Tuning a nanobody against a Eubacteriales DRBM domain

The starting design was a nanobody that sat against the strands of a DRBM domain-containing protein from Eubacteriales. Its structures were computed rather than measured, and every statement about binding is a prediction drawn from a modeled interface.

Target sequence: MEARKAACKLAYEYIEKNHLYLTISDEIEEPSKEMAINQLEMLARRGYFAIPEYKYLKRHNENGNPVWEVHCYINEAPCSFYKIASSKKEAKKAVAYKMLQYVLENWN

Starting nanobody: QVQLVESGGGLVQVGGSLRLSCVVSGSVSIILLMGWYRQAPGKRREMVADIGGDGTKDYAGSVKGRFTISRDNAKKTSYLQMNNVKPEDTGVYYCRLVSKEEYWGQGTQVTVSS

Here is the predicted structure of the unmutated complex.
């Protein structure tokens, strides 16, 4: 393995191959609600889990106003989350952030 | 085919209790949410209670503190425990399942009498 290490502009890749000290939380420097959709997708593209799936449902709140119920689930995850907001995008960001917090705390 | 079968509806005295059950029959790939809605004549169908995949429960303000939703994942069943019922709780109660698709039961009548 010495030649790969010595030649390695990819010292990062060597560290990843040895896995002993790298965790999923090291992949995300600044988790945030605003970036959560992209951050989850990046973790999935890096192979931690399948691409997150979203389900969008229109509902009305108790005052009769339209709201969005948005679910987020990952095929390998034991649970799913949902959030409700007045816009589809805000509900999606909220539920993606909830899932991101979950995977950063619980994914091994 | 996926079917939702409600049971436990009927006549109940004001201040009494009733327990509704909903069994999911058939194959579903995932259960994202189970819930209960109700509809009184001339009114919009309204959410009563939801229980999500993470166990998060949500209630309409009008039933909070009186109704309790729970689920048994092994039996693919949700329950609505209705305590201290009021005349305004009268209506048809529908079981709701959110999977990759959304499913609704046929409804069960609950009538609160004084």

Residues are numbered sequentially along each chain, not by an antibody scheme. In the binder's CDR1, Ile30, Leu32 and Leu33 together covered the target's His71, Tyr73 and Tyr82. In CDR2, Asp54 lay against target Cys79 and Phe81. In CDR3, Val98 rested on target Lys55, Leu57 and His71, while Arg96 formed a salt bridge with target Glu69.

The first step made the replacements L32E and L33K, and predicted binding was far weaker. The binder's two leucines had shared the target's His71, Tyr73 and Tyr82, and the variant had no reliable docked position. Burying charges against these rings probably cost too much, though neither replacement was tested alone.

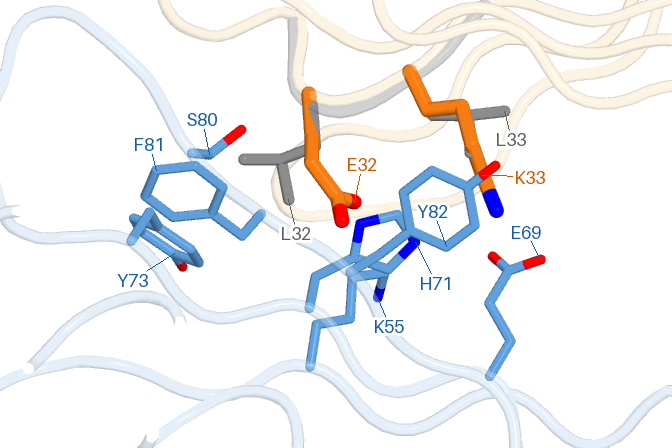
L32E and L33K laid onto the earlier pose near target His71, Tyr73 and Tyr82, with old side chains gray, new ones orange and target residues blue. Throughout, dashed lines are the polar contacts of just the one model drawn; only those that persist from model to model count as bonds in the text.

With K100R and E102L in CDR3, predicted affinity rose. Binder Lys100 had offered just a backbone hydrogen bond to target Lys55. Arginine kept it, added a salt bridge to target Glu53, and both hydrogen-bonded to and lay against target Tyr73, as its flat, charged tip is suited to do. Binder Leu102 only grazed the target Leu57 that glutamate had rested on, while binder Leu32 gained contact with target Lys55. The contacts suggested arginine contributed more, but both replacements passed into the current lead.

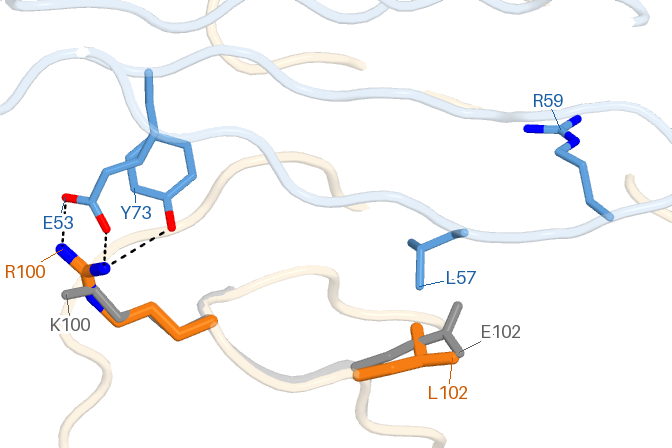
K100R and E102L with target Glu53, Leu57 and Tyr73.

Next came R100K and L102Y, which sharply lowered predicted affinity and left no dependable model of the complex. Lysine had already been accommodated at binder position 100 in the starting design, so suspicion fell on the bulky tyrosine, placed where leucine had only brushed target Lys55 and Leu57.

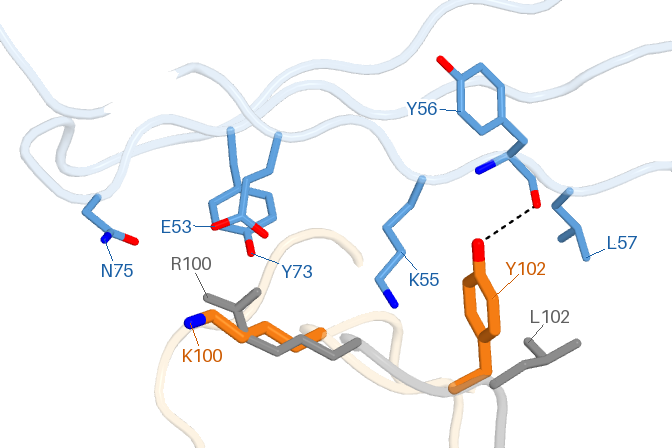
R100K and L102Y with target Glu53, Lys55, Leu57 and Tyr73.

Pairing L32N with D54V made predicted binding much weaker. Binder Leu32 had lain across target Lys55, His71 and Tyr73, and binder Asp54 had made a backbone-to-backbone hydrogen bond with target Ser80. The variant could not be placed with confidence. Polar asparagine may have suited the rings poorly, or branched valine may have strained the CDR2 loop.

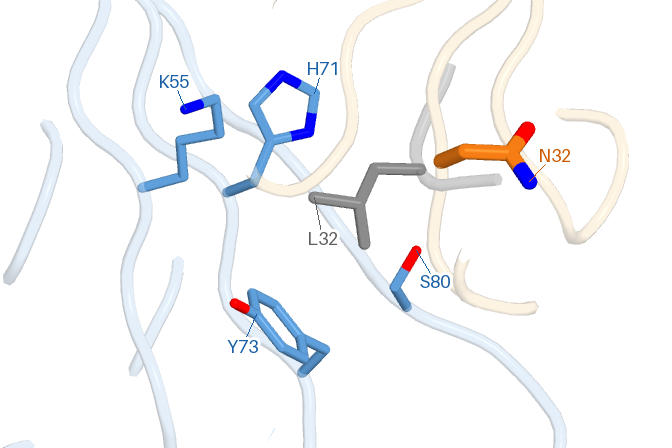
L32N laid onto the earlier pose beside target Lys55, His71 and Tyr73.

After D54N and T56S, predicted affinity fell a long way. Binder Asn54 still touched target Phe81 but lost aspartate's contact with Cys79 and the backbone bond to Ser80, and binder Leu32 slipped off target Lys55. Binder Ser56 grazed target Tyr82 just as threonine had. Aspartate may therefore have helped hold the loop in shape for backbone pairing.

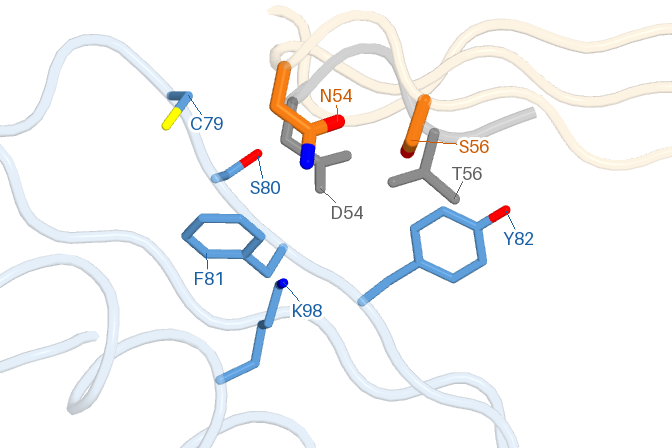
D54N and T56S with target Cys79, Ser80, Phe81 and Tyr82.

The following step combined G52Y and D54Q, and predicted binding was far weaker, with no trustworthy pose. Binder Gly52 had skimmed target Tyr82, perhaps leaving no room for a ring. The variant also gave up binder Asp54, the residue paired with target Ser80, so either replacement could have been responsible.

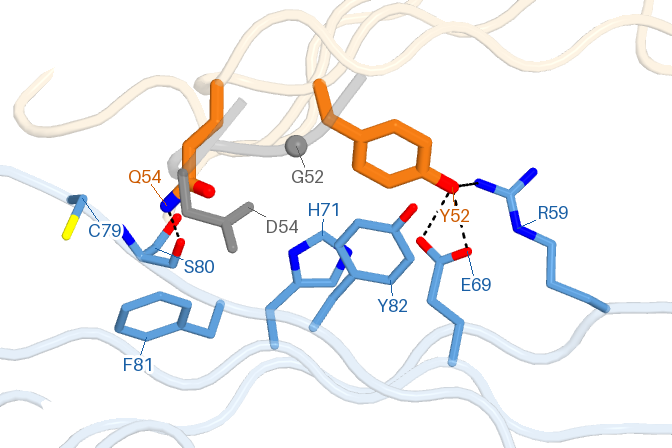
G52Y and D54Q with target Cys79, Ser80, Phe81 and Tyr82.

S29P with R100K left predicted affinity about the same, and the current lead stayed. Neither serine nor proline at binder position 29 made lasting contact. Binder Lys100 lost the hydrogen bond to target Tyr73 but still lay against that ring, bridged to Glu53 and bonded to Lys55. Either positive side chain apparently served here.

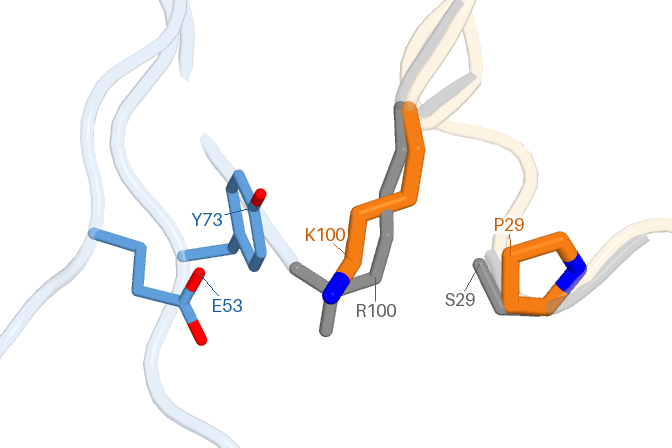
S29P and R100K with target Glu53 and Tyr73.

Predicted binding became stronger with T56S and K57L in CDR2, and both joined the current lead. Binder position 56 still only brushed target Tyr82, and binder position 57 had no stable contact before or after. Elsewhere, the binder's framework Arg44 gained a hydrogen bond and packing with target His60, while binder Arg100 stopped resting on target Tyr73. Contacts at the replaced positions did not explain the gain.

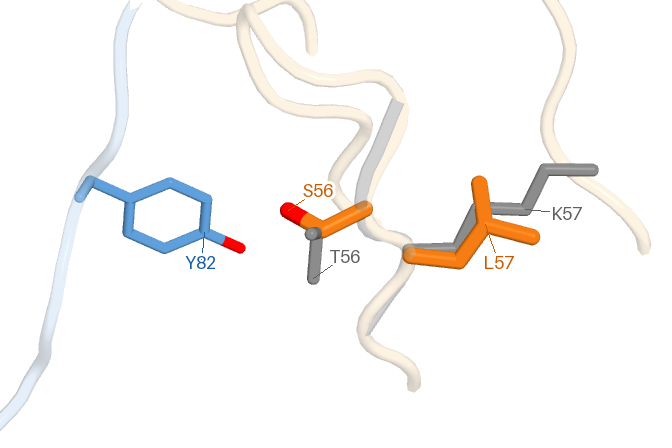
T56S and K57L with target Tyr82.

G53R and Y59P brought a large fall in predicted affinity, and no convincing complex emerged. Binder Gly53 had sat lightly against target Cys79 and Ser80, and binder Tyr59 had grazed target Glu62. Arginine might have crowded the former site, while proline, lacking a backbone NH, might have disturbed the nanobody's own fold.

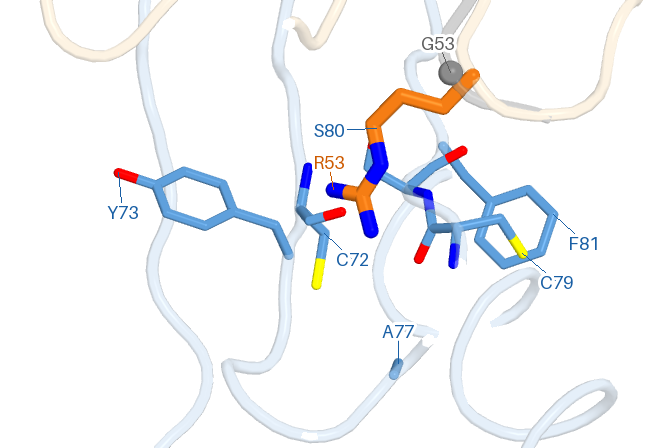
G53R laid onto the earlier pose near target Cys79, Ser80 and Phe81.

With L32F and D50E, predicted binding was much weaker and the docking became uncertain. By now binder Asp50 formed a salt bridge with target Arg59, close to the like-charged Glu69. Glutamate preserved the charge but lengthened the side chain. Phenylalanine was hydrophobic like binder Leu32, yet possibly too large for the space among target Lys55, His71 and Tyr73.

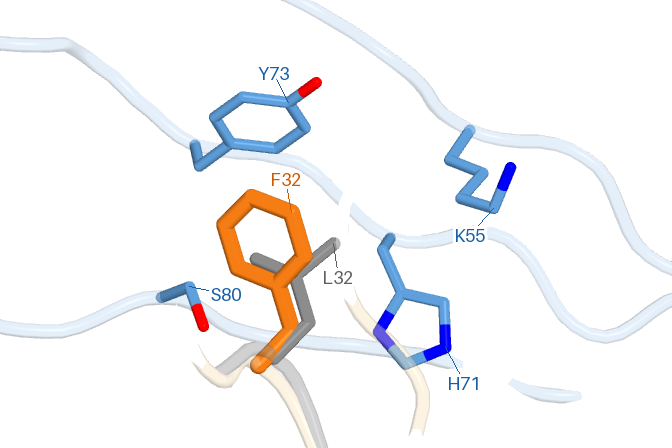
L32F laid onto the earlier pose beside target Lys55, His71 and Tyr73.

The next replacements, L33R and D58W, cut predicted affinity steeply and yielded no credible pose. Binder Leu33 had nestled against target His71 and Tyr82, and this second charged residue there plausibly disrupted the same packing as lysine. However, tryptophan also added considerable bulk where binder Asp58 had scarcely reached target Tyr82 and Ile84.

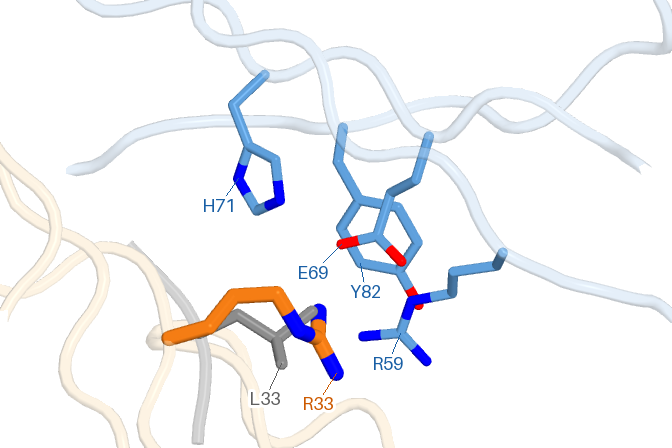
L33R with target Arg59, Glu69, His71 and Tyr82.

R96K together with E101F made predicted binding far weaker, without a settled pose. Binder Arg96 had bridged to target Glu69 despite the nearby positive Arg59, and shorter lysine may not have reproduced that geometry. Alternatively, phenylalanine may have fitted poorly where binder Glu101 had brushed target Lys55.

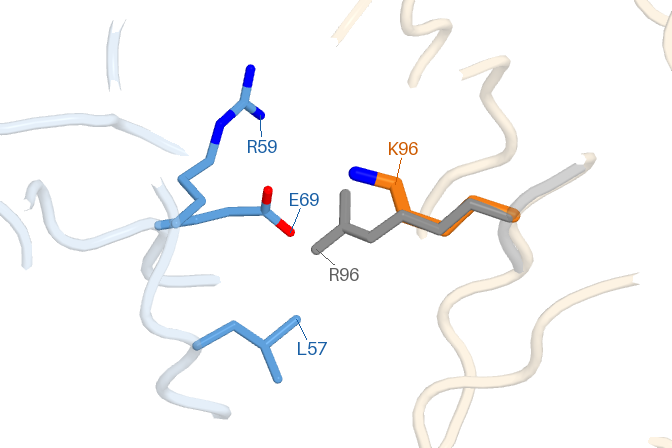
R96K laid onto the earlier pose near target Leu57, Arg59 and Glu69.

When S56W and L102W were introduced, predicted affinity dropped heavily and the binder could not be reliably positioned. Binder Ser56 had only skimmed target Tyr82, and binder Leu102 target Leu57. Such light contact evidently did not guarantee room for a large ring, though either tryptophan could have caused the loss.

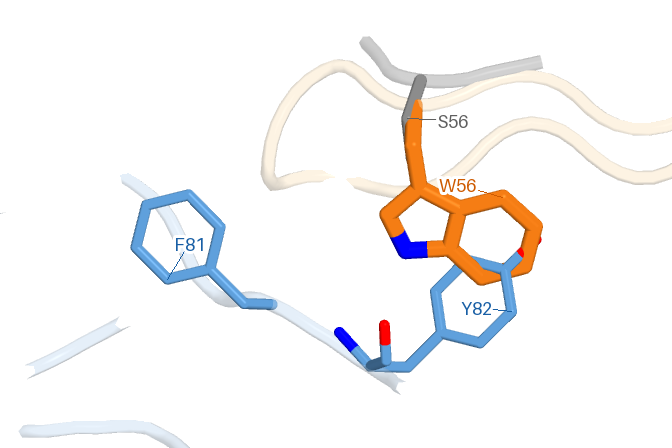
S56W laid onto the earlier pose beside target Phe81 and Tyr82.

S56T and R100K left predicted binding essentially unchanged, so the current lead was kept. Binder Thr56 brushed target Tyr82 as serine had. Binder Lys100 lost the salt bridge to target Glu53 and exchanged the Tyr73 hydrogen bond for packing, while retaining the backbone bond to Lys55. The salt bridge thus looked dispensable, which also cautioned against crediting it with the earlier gain.

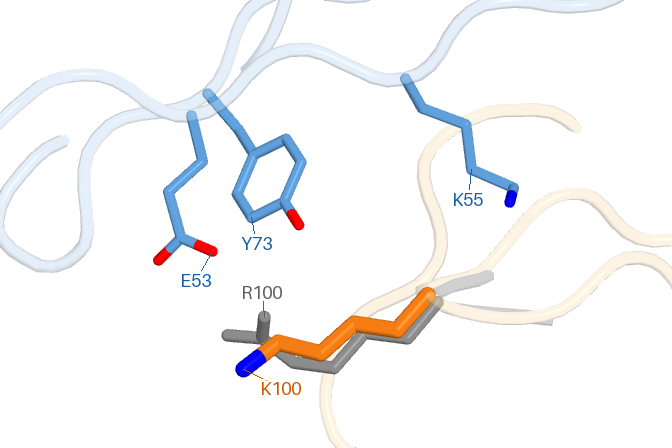
R100K with target Glu53, Lys55 and Tyr73.

For S99R with R100I, predicted affinity fell sharply, and no firm pose was found. Isoleucine could not supply binder Arg100's side-chain bonds to target Glu53 and Tyr73, and probably lacked lysine's reach toward that ring. Replacing binder Ser99 with arginine also risked repelling target Lys55, which the serine had grazed.

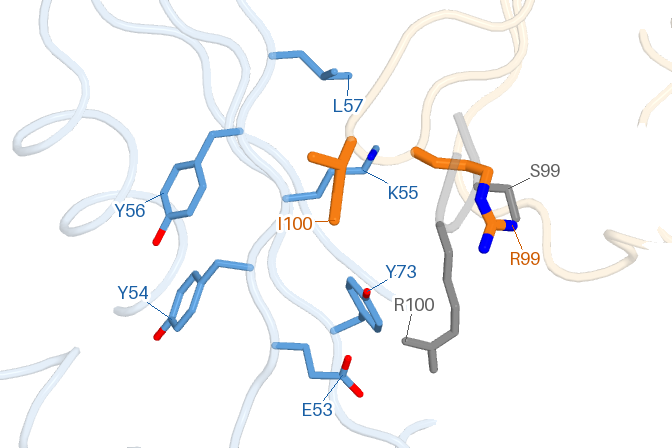
S99R and R100I laid onto the earlier pose near target Glu53, Lys55 and Tyr73.

D50E and L102E made predicted binding stronger, and both entered the current lead. Binder Glu50 kept the salt bridge to target Arg59, remained near Glu69 and gained a hydrogen bond to Tyr82, presumably through its extra length. Binder Glu102, the starting residue restored, only brushed target Lys55 and Leu57. Binder Gly53 gained a backbone bond with target Ser80, while binder Gly61 lost one to target Glu62. In hindsight, L32F was the likelier source of the loss when it accompanied D50E.

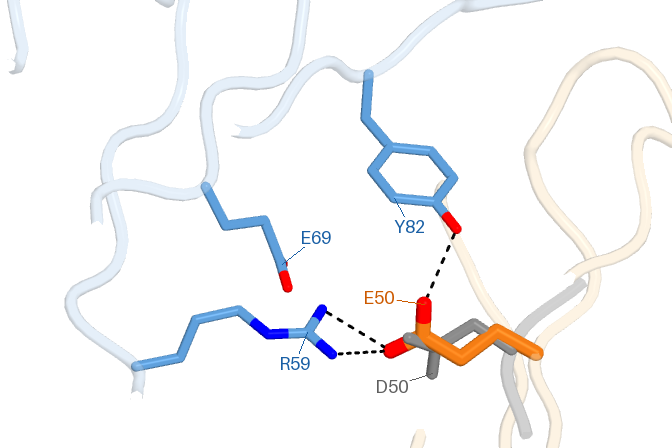
D50E with target Arg59, Glu69 and Tyr82.

This design was the best overall. It differed from the start by D50E, T56S, K57L and K100R, and had a confidently modeled interface and far stronger predicted binding.

Final nanobody: QVQLVESGGGLVQVGGSLRLSCVVSGSVSIILLMGWYRQAPGKRREMVAEIGGDGSLDYAGSVKGRFTISRDNAKKTSYLQMNNVKPEDTGVYYCRLVSREEYWGQGTQVTVSS

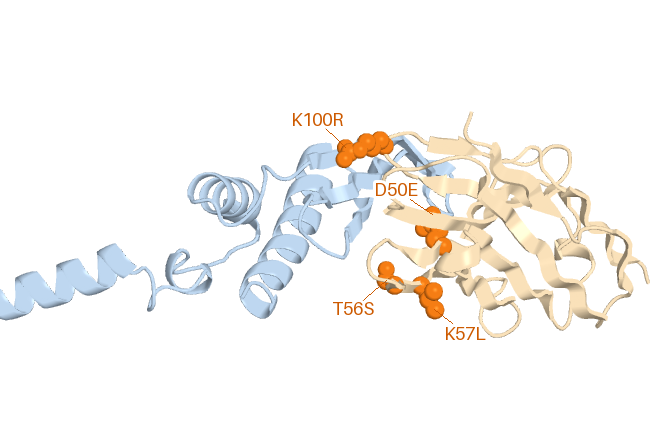
The final complex, with the target pale blue, the binder pale orange and side chains differing from the start as orange spheres.

The predictions favored moderately sized hydrophobic side chains over the target's Lys55, Leu57, His71, Tyr73 and Tyr82, supplied by binder Ile30, Leu32, Leu33 and Val98. They favored glycine and aspartate at binder positions 53 and 54, whose backbones paired with target Ser80. The target's neighboring Arg59 and Glu69 were matched by binder Glu50 and Arg96, and its His60 by binder Arg44. Binder position 100 suited a long positive side chain, arginine or lysine, beside target Glu53 and Tyr73.

Because replacements came in pairs, the warnings remained inferences. The predictions argued against charges at binder positions 32 and 33, polar or aromatic substitutes for Leu32, the loss of Asp54, and bulky side chains at lightly touching binder positions such as 52, 53, 56 and 102.